# A nanobody against a NIPSNAP family protein

This site on a NIPSNAP family protein from the Terrabacteria group posed a mixed chemical problem. A binder had to pair with exposed strand backbone, cover a loop tryptophan and accommodate a helix bearing both acidic and basic side chains. All structures here, and every gain, loss or lack of change, were computed rather than measured.

Target: MVYELRVYRCMPGRKADVLTRFRDHTMGFFRKHGIHVVGFWETAVGELDELTYITRYESWEDREKKWGAFQADPEWHRVREKSHERGWLVEHIRTALLTATDFSPKV

Starting nanobody: QVQLVESGGGVVQPGRSLRLSCAASGSISSIIVMGWYRQAPGKQRELVASIFVGNGYTNYADSVKGRFTISRDNSKNTMYLQMNSLKPEDTAVYYCYAYVILRGGGGWEDERAYWGQGTQVTVSS

The predicted pose of the binder on its target:
Amino acid sequence: MVYELRVYRCMPGRKADVLTRFRDHTMGFFRKHGIHVVGFWETAVGELDELTYITRYESWEDREKKWGAFQADPEWHRVREKSHERGWLVEHIRTALLTATDFSPKV
Amino acid sequence: QVQLVESGGGVVQPGRSLRLSCAASGSISSIIVMGWYRQAPGKQRELVASIFVGNGYTNYADSVKGRFTISRDNSKNTMYLQMNSLKPEDTAVYYCYAYVILRGGGGWEDERAYWGQGTQVTVSS
Repeated sequence: MVYELRVYRCMPGRKADVLTRFRDHTMGFFRKHGIHVVGFWETAVGELDELTYITRYESWEDREKKWGAFQADPEWHRVREKSHERGWLVEHIRTALLTATDFSPKV
Repeated sequence: QVQLVESGGGVVQPGRSLRLSCAASGSISSIIVMGWYRQAPGKQRELVASIFVGNGYTNYADSVKGRFTISRDNSKNTMYLQMNSLKPEDTAVYYCYAYVILRGGGGWEDERAYWGQGTQVTVSS
């Protein structure tokens, strides 16, 4: 099992639009492409324009296959283009690939 | 590192034209979209135009539709903004931006917006 942390820093005033795109569109594409989500979080104290989520894959190769198919999906490209018609939503996405420690609770 | 270099700003009379250029350089995996924002004194930065790299899909602010045209030279990672029929209300600092995918040290993917330093456009009689 490998996990991917993704931390979005949203453009000022655009976090609600990012959340709406995930709720209404991105989650559907994750299901379509077999991408398992561990969870989504907003920062309660700290940088308030953030969305954080973690995905899980069987392996690095599984991640490349599933994420690659998602990123190449022309239906996803159309949604992404539409969501940016009033300007770009995201300033930066920072990622990390993670493996569990032997003492980690199952997730 | 990604750099964006604008050129082509200046002072012109109303009704005239200017052409802005923005060249992207540095270590990039891919550019997803390029475009222009502008900021007039005392106002927030606003979208002017954008172009998606993959299919050439374009967006324009309502205030510039029919007067401005965004285009791109794929071979040079260079974007242009043709600004026709300029009005005093178009006076602003114009910023190029690009959203790119970067492969960092360790081979991992990162996505980031980059901004140019800005170029002044002044339309006055």

Numbering runs sequentially along each chain rather than by an antibody scheme. Each mutant was made from the best design so far, called the parent. Swapped residues belong to the binder, and the residues they touch belong to the target.

## Around the target's tryptophan loop

The first mutant was Phe52→Met/Tyr99→Phe/Asp110→His. Phe52 had rested on target Glu81 and Trp88, Tyr99 on Trp88 and Val90, and Asp110 had hydrogen-bonded to His92. With these swaps included, the binder was predicted to underperform the parent. No reliable pose emerged, and no single swap could be blamed.

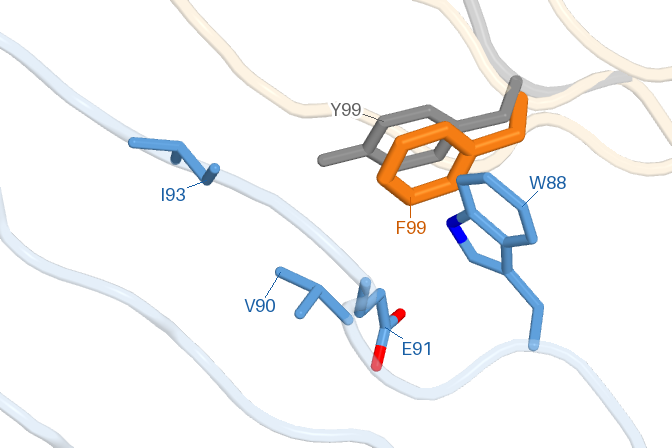
Tyr99→Phe laid onto the parent's pose near Trp88 and Val90, with the old side chain gray, the new one orange and target residues blue. Only one of the repeated predictions is pictured each time, with dashes for its possible hydrogen bonds; the text counts only contacts that most of the models share.

Ala113→Leu enlarged a CDR3 residue that touched target Glu91 and paired with its backbone. Modeling suggested that the binder retained its affinity, and the parent stayed. Leucine reached Trp88, but the pose shifted: the framework gained loop contacts while CDR2 lost contacts with Glu81 and Trp88, perhaps an even trade.

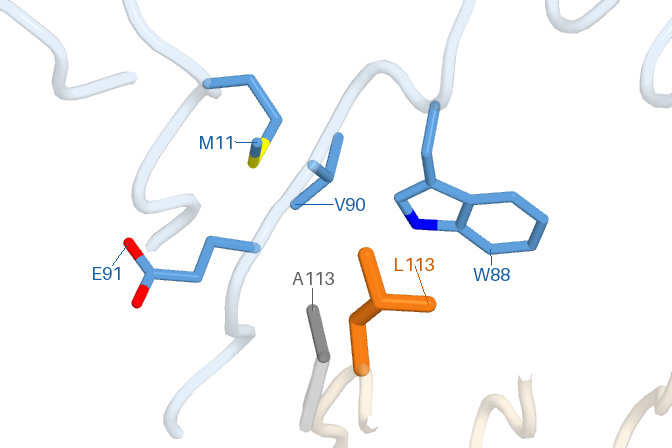
Ala113→Leu with target Met11, Trp88, Val90 and Glu91.

## CDR2 and its neighbors

Asn59→Ser shortened a side chain lying against target Glu85. This variant showed greatly reduced predicted binding. Its placement was uncertain, but serine may have lacked the amide's reach.

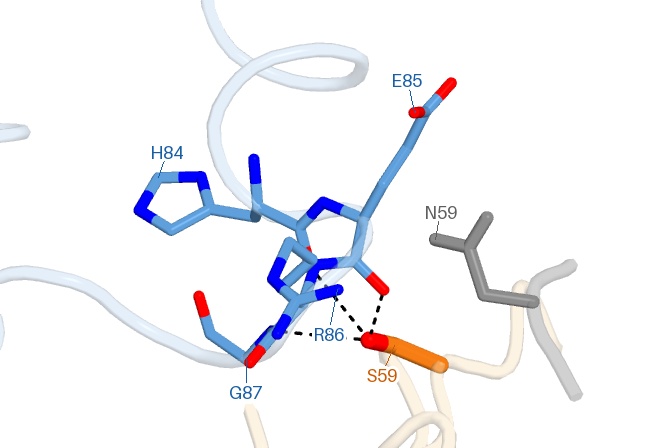
Asn59→Ser beside target His84, Glu85, Arg86 and Gly87.

Tyr57→Arg replaced a ring that leaned on target Glu81. With the parent as the baseline, it lowered computed affinity. Arginine could in principle pair with glutamate, but no dependable pose supported that.

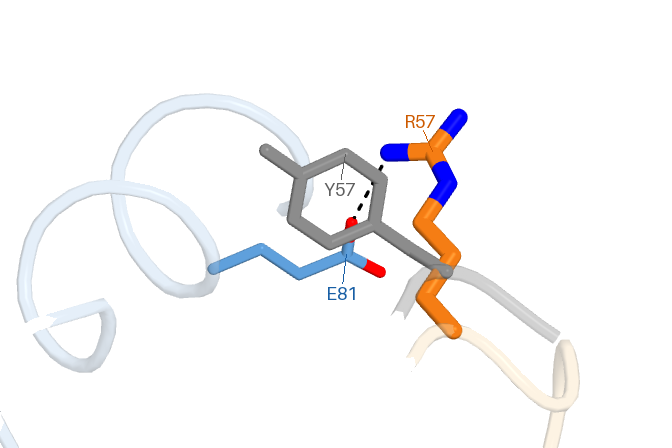
Tyr57→Arg near target Glu81.

Tyr57→Val put a small branched group at the same Glu81 contact. It too was expected to underperform the parent, again without a settled pose. Together, the two mutants suggested that neither charge nor a small hydrophobe could replace tyrosine's broad, polar-tipped ring.

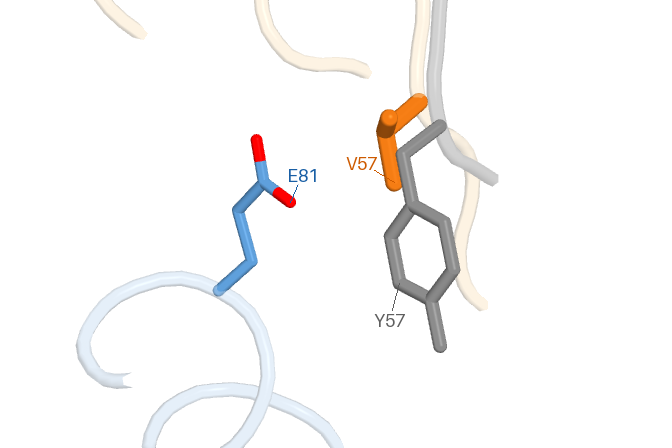
Tyr57→Val near target Glu81.

Tyr57→Phe/Tyr99→Asn/Ala113→Gly altered the contacts with target Glu81, Trp88/Val90 and Glu91, respectively. Modeling suggested a large loss of affinity. The binder could not be placed reliably; less cover for Trp88 and a looser CDR3 backbone were possible causes.

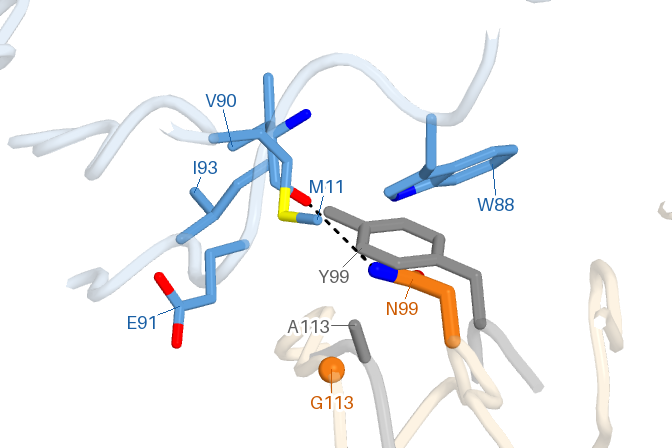
Tyr99→Asn and Ala113→Gly near target Trp88, Val90 and Glu91.

In Ile32→Met/Phe52→Leu/Tyr57→Phe, Ile32 had only grazed target Arg80 and Trp88, both rings had touched Glu81, and Phe52 had also met Trp88. The mutant showed much weaker predicted binding. With no trustworthy pose, the cause remained open.

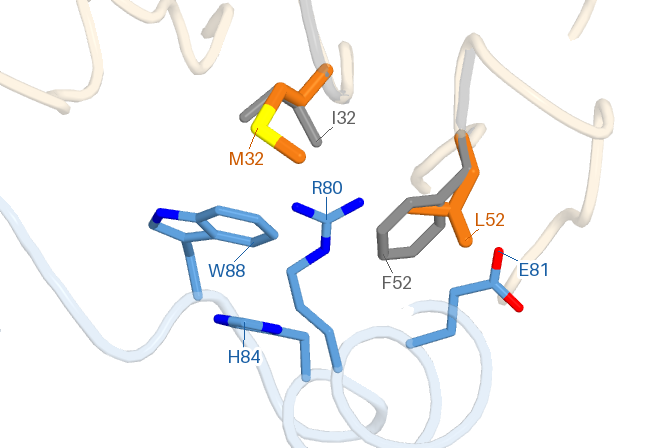
Phe52→Leu and Ile32→Met laid onto the parent's pose near target Arg80, Glu81 and Trp88.

## CDR3 along the target strand

Tyr99→Phe/Asp110→Thr/Ala113→Leu revisited the contacts with target Trp88/Val90, His92 and Glu91. Relative to the parent, it raised computed affinity greatly and became the new parent. Phe99 packed on Trp88 and Ile93, Thr110 on His92, and Leu113 on Trp88. The pose shifted, adding backbone hydrogen bonds from binder Tyr37 and Leu47 to target His84 and Glu85, while CDR2 lost some earlier contacts. Better nonpolar enclosure of Trp88 may have helped, although Leu113 alone had been neutral and Phe99 had appeared in a weaker mutant.

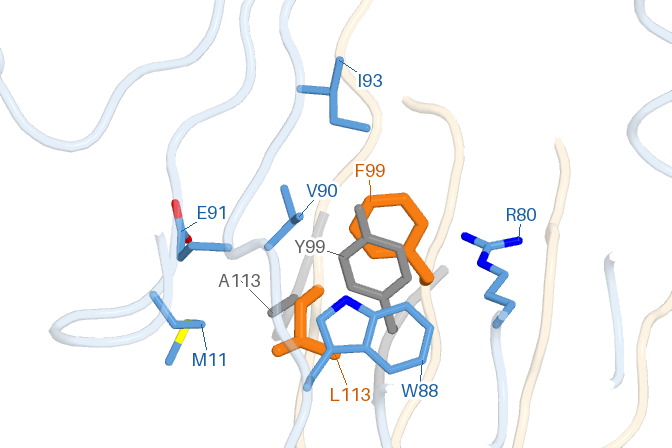
Tyr99→Phe and Ala113→Leu around target Trp88, Glu91 and Ile93.

Next came Ser50→Asn/Trp108→Ser/Glu111→Gln. Ser50 had hydrogen-bonded to target Glu81, Trp108 had covered Leu5, Arg94, Thr95 and Ala96, and Glu111 had formed a salt bridge with Arg6. The binder was predicted to fall far below the parent. Asn50 merely brushed His84 and Ser108 Thr95, while Gln111 kept its backbone pairing with Ile93 but lost the salt bridge. The pose moved and the recent framework contacts disappeared, so several losses probably added up.

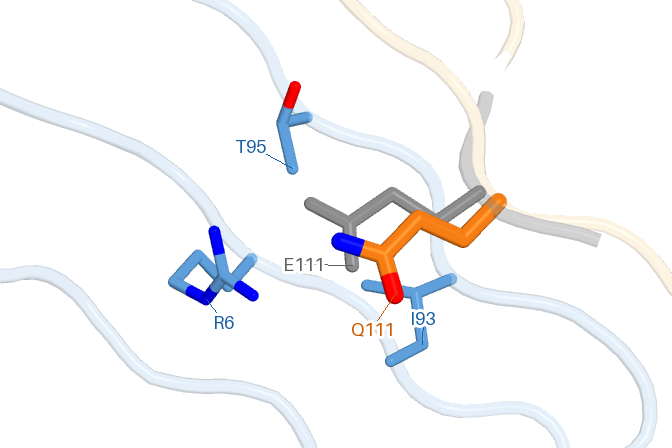
Glu111→Gln with target Arg6, Ile93 and Thr95.

Val33→Ile/Glu111→Met/Arg112→Thr changed a contact with target Trp88 and the salt bridges to Arg6 and Glu91. Modeling suggested that the binder lost affinity. Ile33 still touched Trp88, Met111 still paired with Ile93, and Thr112 hydrogen-bonded to His92, but these apparently could not make up for the two missing charge pairs.

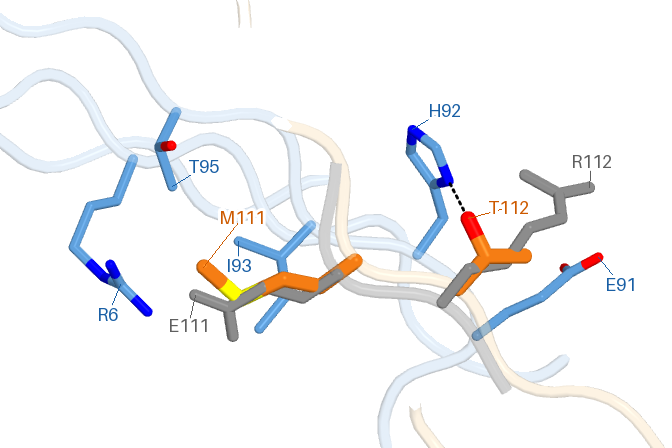
Glu111→Met and Arg112→Thr near target Arg6, Glu91, His92 and Ile93.

Thr110→Ile exchanged a hydroxyl for more hydrocarbon against target His92. The variant showed sharply reduced predicted binding and no convincing pose. The parent's contacts did not explain so large an effect.

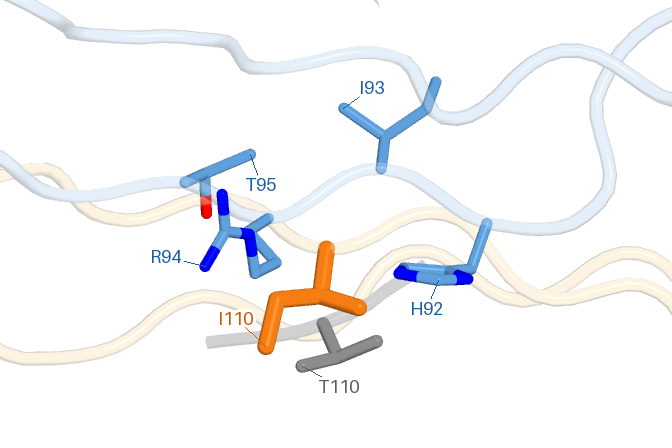
Thr110→Ile laid onto the parent's pose beside target His92, Ile93 and Arg94.

Arg112→Asn removed a side chain that bridged to target Glu91 and lay on His92. Against the parent, it lowered computed affinity steeply. No pose was secure, but a short, neutral amide presumably could supply neither the charge nor the long packing surface.

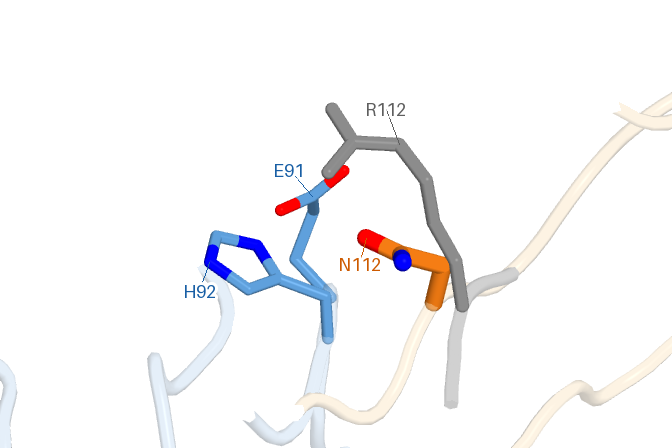
Arg112→Asn laid onto the parent's pose near target Glu91 and His92.

## The helix face and flanking contacts

In Ser50→Ile/Tyr57→Ser/Asn59→Asp, Ser50 and Asn59 had engaged target Glu81, and Tyr57 had lain on Pro74 and His77. This binder was expected to underperform the parent badly. It adopted a different pose, with Ile50 on Pro74 and His77, Asp59 bridging to Arg78, and Ser57 making no lasting contact. Losing Glu81's polar partners and placing an acid near it may have displaced CDR2.

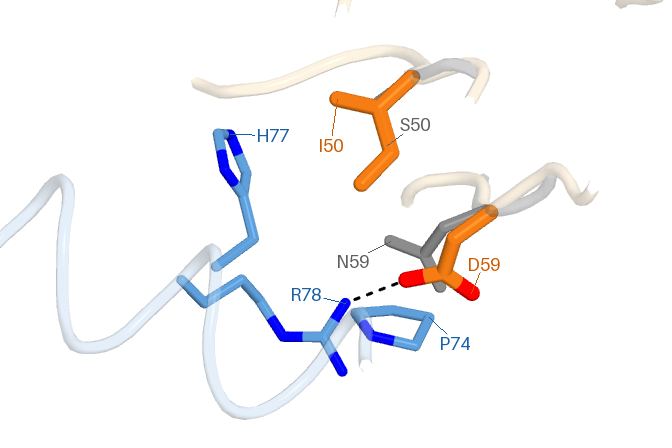
Asn59→Asp and Ser50→Ile near target Pro74, His77 and Arg78, with the parent laid onto the new pose.

Asn55→Ser/Phe99→Leu/Arg112→Gln altered hydrogen bonds to target Ala72 and His77, packing on Trp88 and Ile93, and the Glu91 salt bridge. Modeling suggested a severe loss of affinity, with no reliable pose. The result fitted a need for arginine at 112, though the other swaps could have contributed.

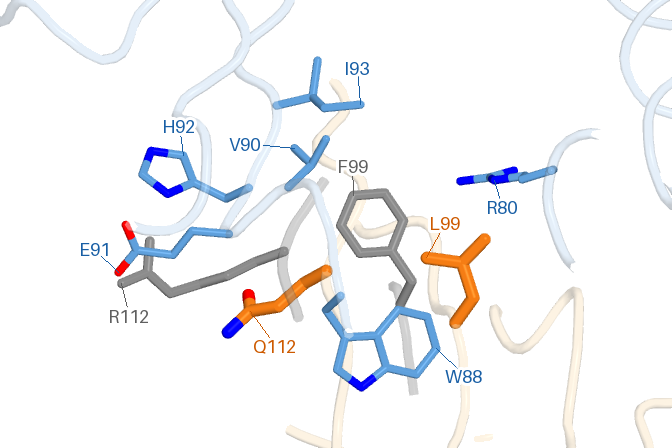
Phe99→Leu and Arg112→Gln near target Trp88, Glu91, His92 and Ile93.

Phe52→Tyr added a hydroxyl to a ring lying across target His77, Arg80 and Glu81. The variant showed improved predicted binding and became the parent. Tyrosine kept that packing and hydrogen-bonded to Glu81, which apparently outweighed the loss of binder Asn55's bond to His77.

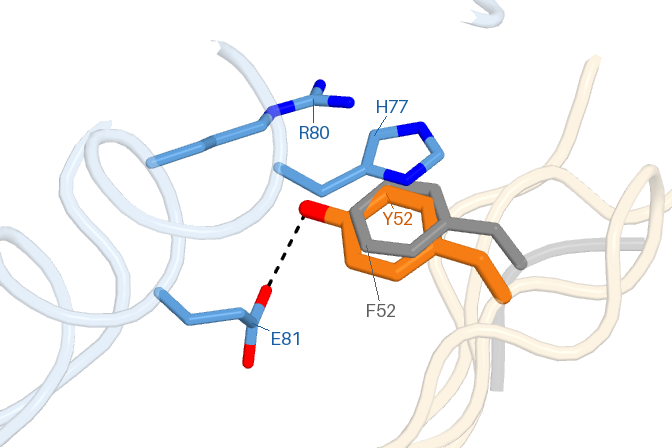
Phe52→Tyr against target His77, Arg80 and Glu81.

Tyr52→Asp/Tyr57→Phe/Gly107→Tyr changed that new tyrosine, the ring on target Pro74 and His77, and a glycine with no stable contact. Measured against the parent's prediction, computed affinity fell greatly. Asp52 bridged to Arg80 but gave up the ring's packing, while Phe57 kept its contacts. Tyr107 bonded to Arg94 as binder Trp108 lost Leu5, Arg94 and Thr95. The new polar contacts probably did not repay the lost aromatic ones.

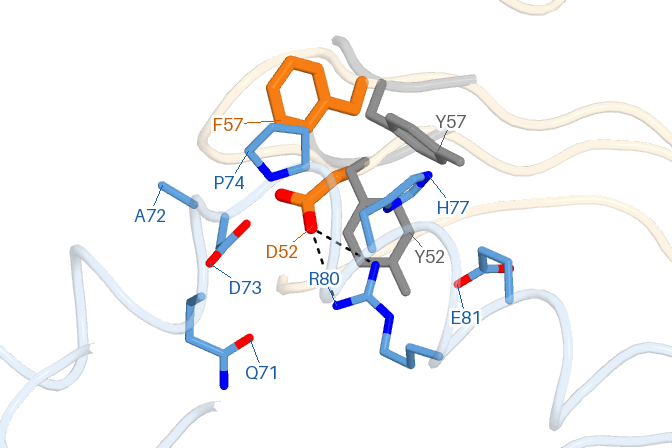
Tyr52→Asp and Tyr57→Phe near target Pro74, His77, Arg80 and Glu81.

In Val33→Lys/Asn55→Ile/Leu113→His, Val33 and Leu113 had both touched target Trp88, and Asn55 had bonded to the Ala72 backbone. The binder was predicted to trail the parent by a wide margin. It had no dependable pose; more polar neighbors for Trp88, or a positive charge near target Arg80, may have been unfavorable.

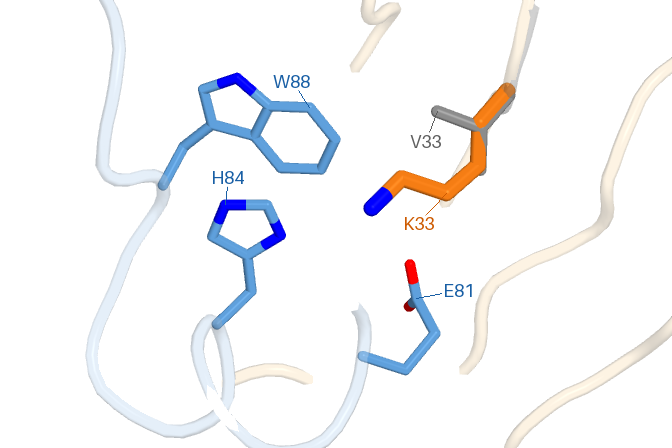
Val33→Lys laid onto the parent's pose near target Glu81, His84 and Trp88.

Val33→Glu/Ser50→Pro/Thr110→Ile changed the residues on target Trp88, Glu81 and His92. Modeling suggested that the binder gained affinity, and all three swaps were kept. Glu33 formed a salt bridge with Arg80 while still touching Trp88, Pro50 packed on Glu81, and Ile110 on His92. Binder Tyr52 moved its hydrogen bond from Glu81 to Gln71, and Asn55 regained His77. The salt bridge was a plausible contributor but was never tested alone. Ile110 had fared badly by itself in an earlier parent, so its effect seemed to depend on context.

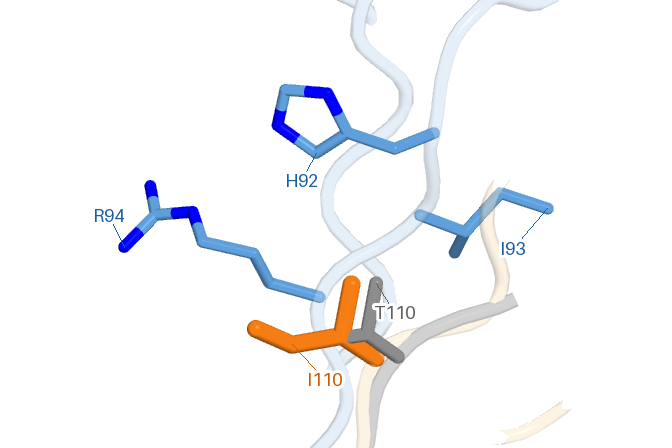
Thr110→Ile beside target His92, Ile93 and Arg94.

## The whole interface

That mutant was the best overall, with a confidently modeled interface and far better predicted binding than the start.

Final nanobody: QVQLVESGGGVVQPGRSLRLSCAASGSISSIIEMGWYRQAPGKQRELVAPIYVGNGYTNYADSVKGRFTISRDNSKNTMYLQMNSLKPEDTAVYYCYAFVILRGGGGWEIERLYWGQGTQVTVSS

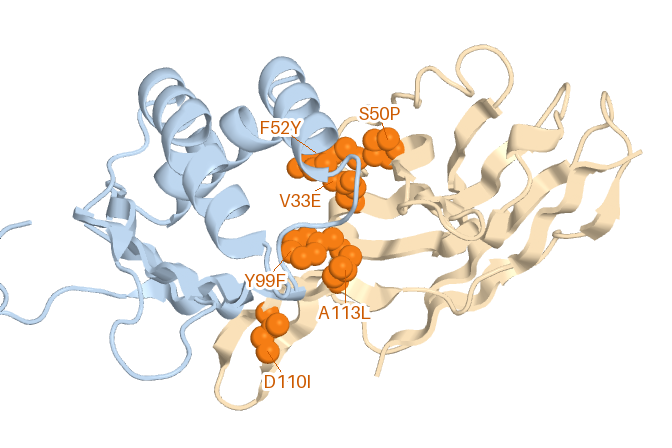
The final complex, with the target pale blue, the binder pale orange and side chains that differ from the start as orange spheres.

Along the target strand, the predictions favored CDR3 backbone pairing with Glu91, Ile93 and Thr95, supported by a large aromatic at binder 108, an acid at 111 for target Arg6 and arginine at 112 for target Glu91. Around target Trp88, they favored aromatic and aliphatic cover from binder Tyr97, Phe99 and Leu113, with framework Tyr37 and Leu47 bonding to the nearby backbone.

On the helix face, they favored binder tyrosines at 52 and 57 and amides at 55 and 59, which combined packing with hydrogen bonds. Glu33 opposite target Arg80, Pro50 and Ile110 were supported only as a set. The changes to avoid were shrinking the aromatic side chains, shortening Asn59, neutralizing the CDR3 salt bridges, and giving up broad packing for an isolated charge pair.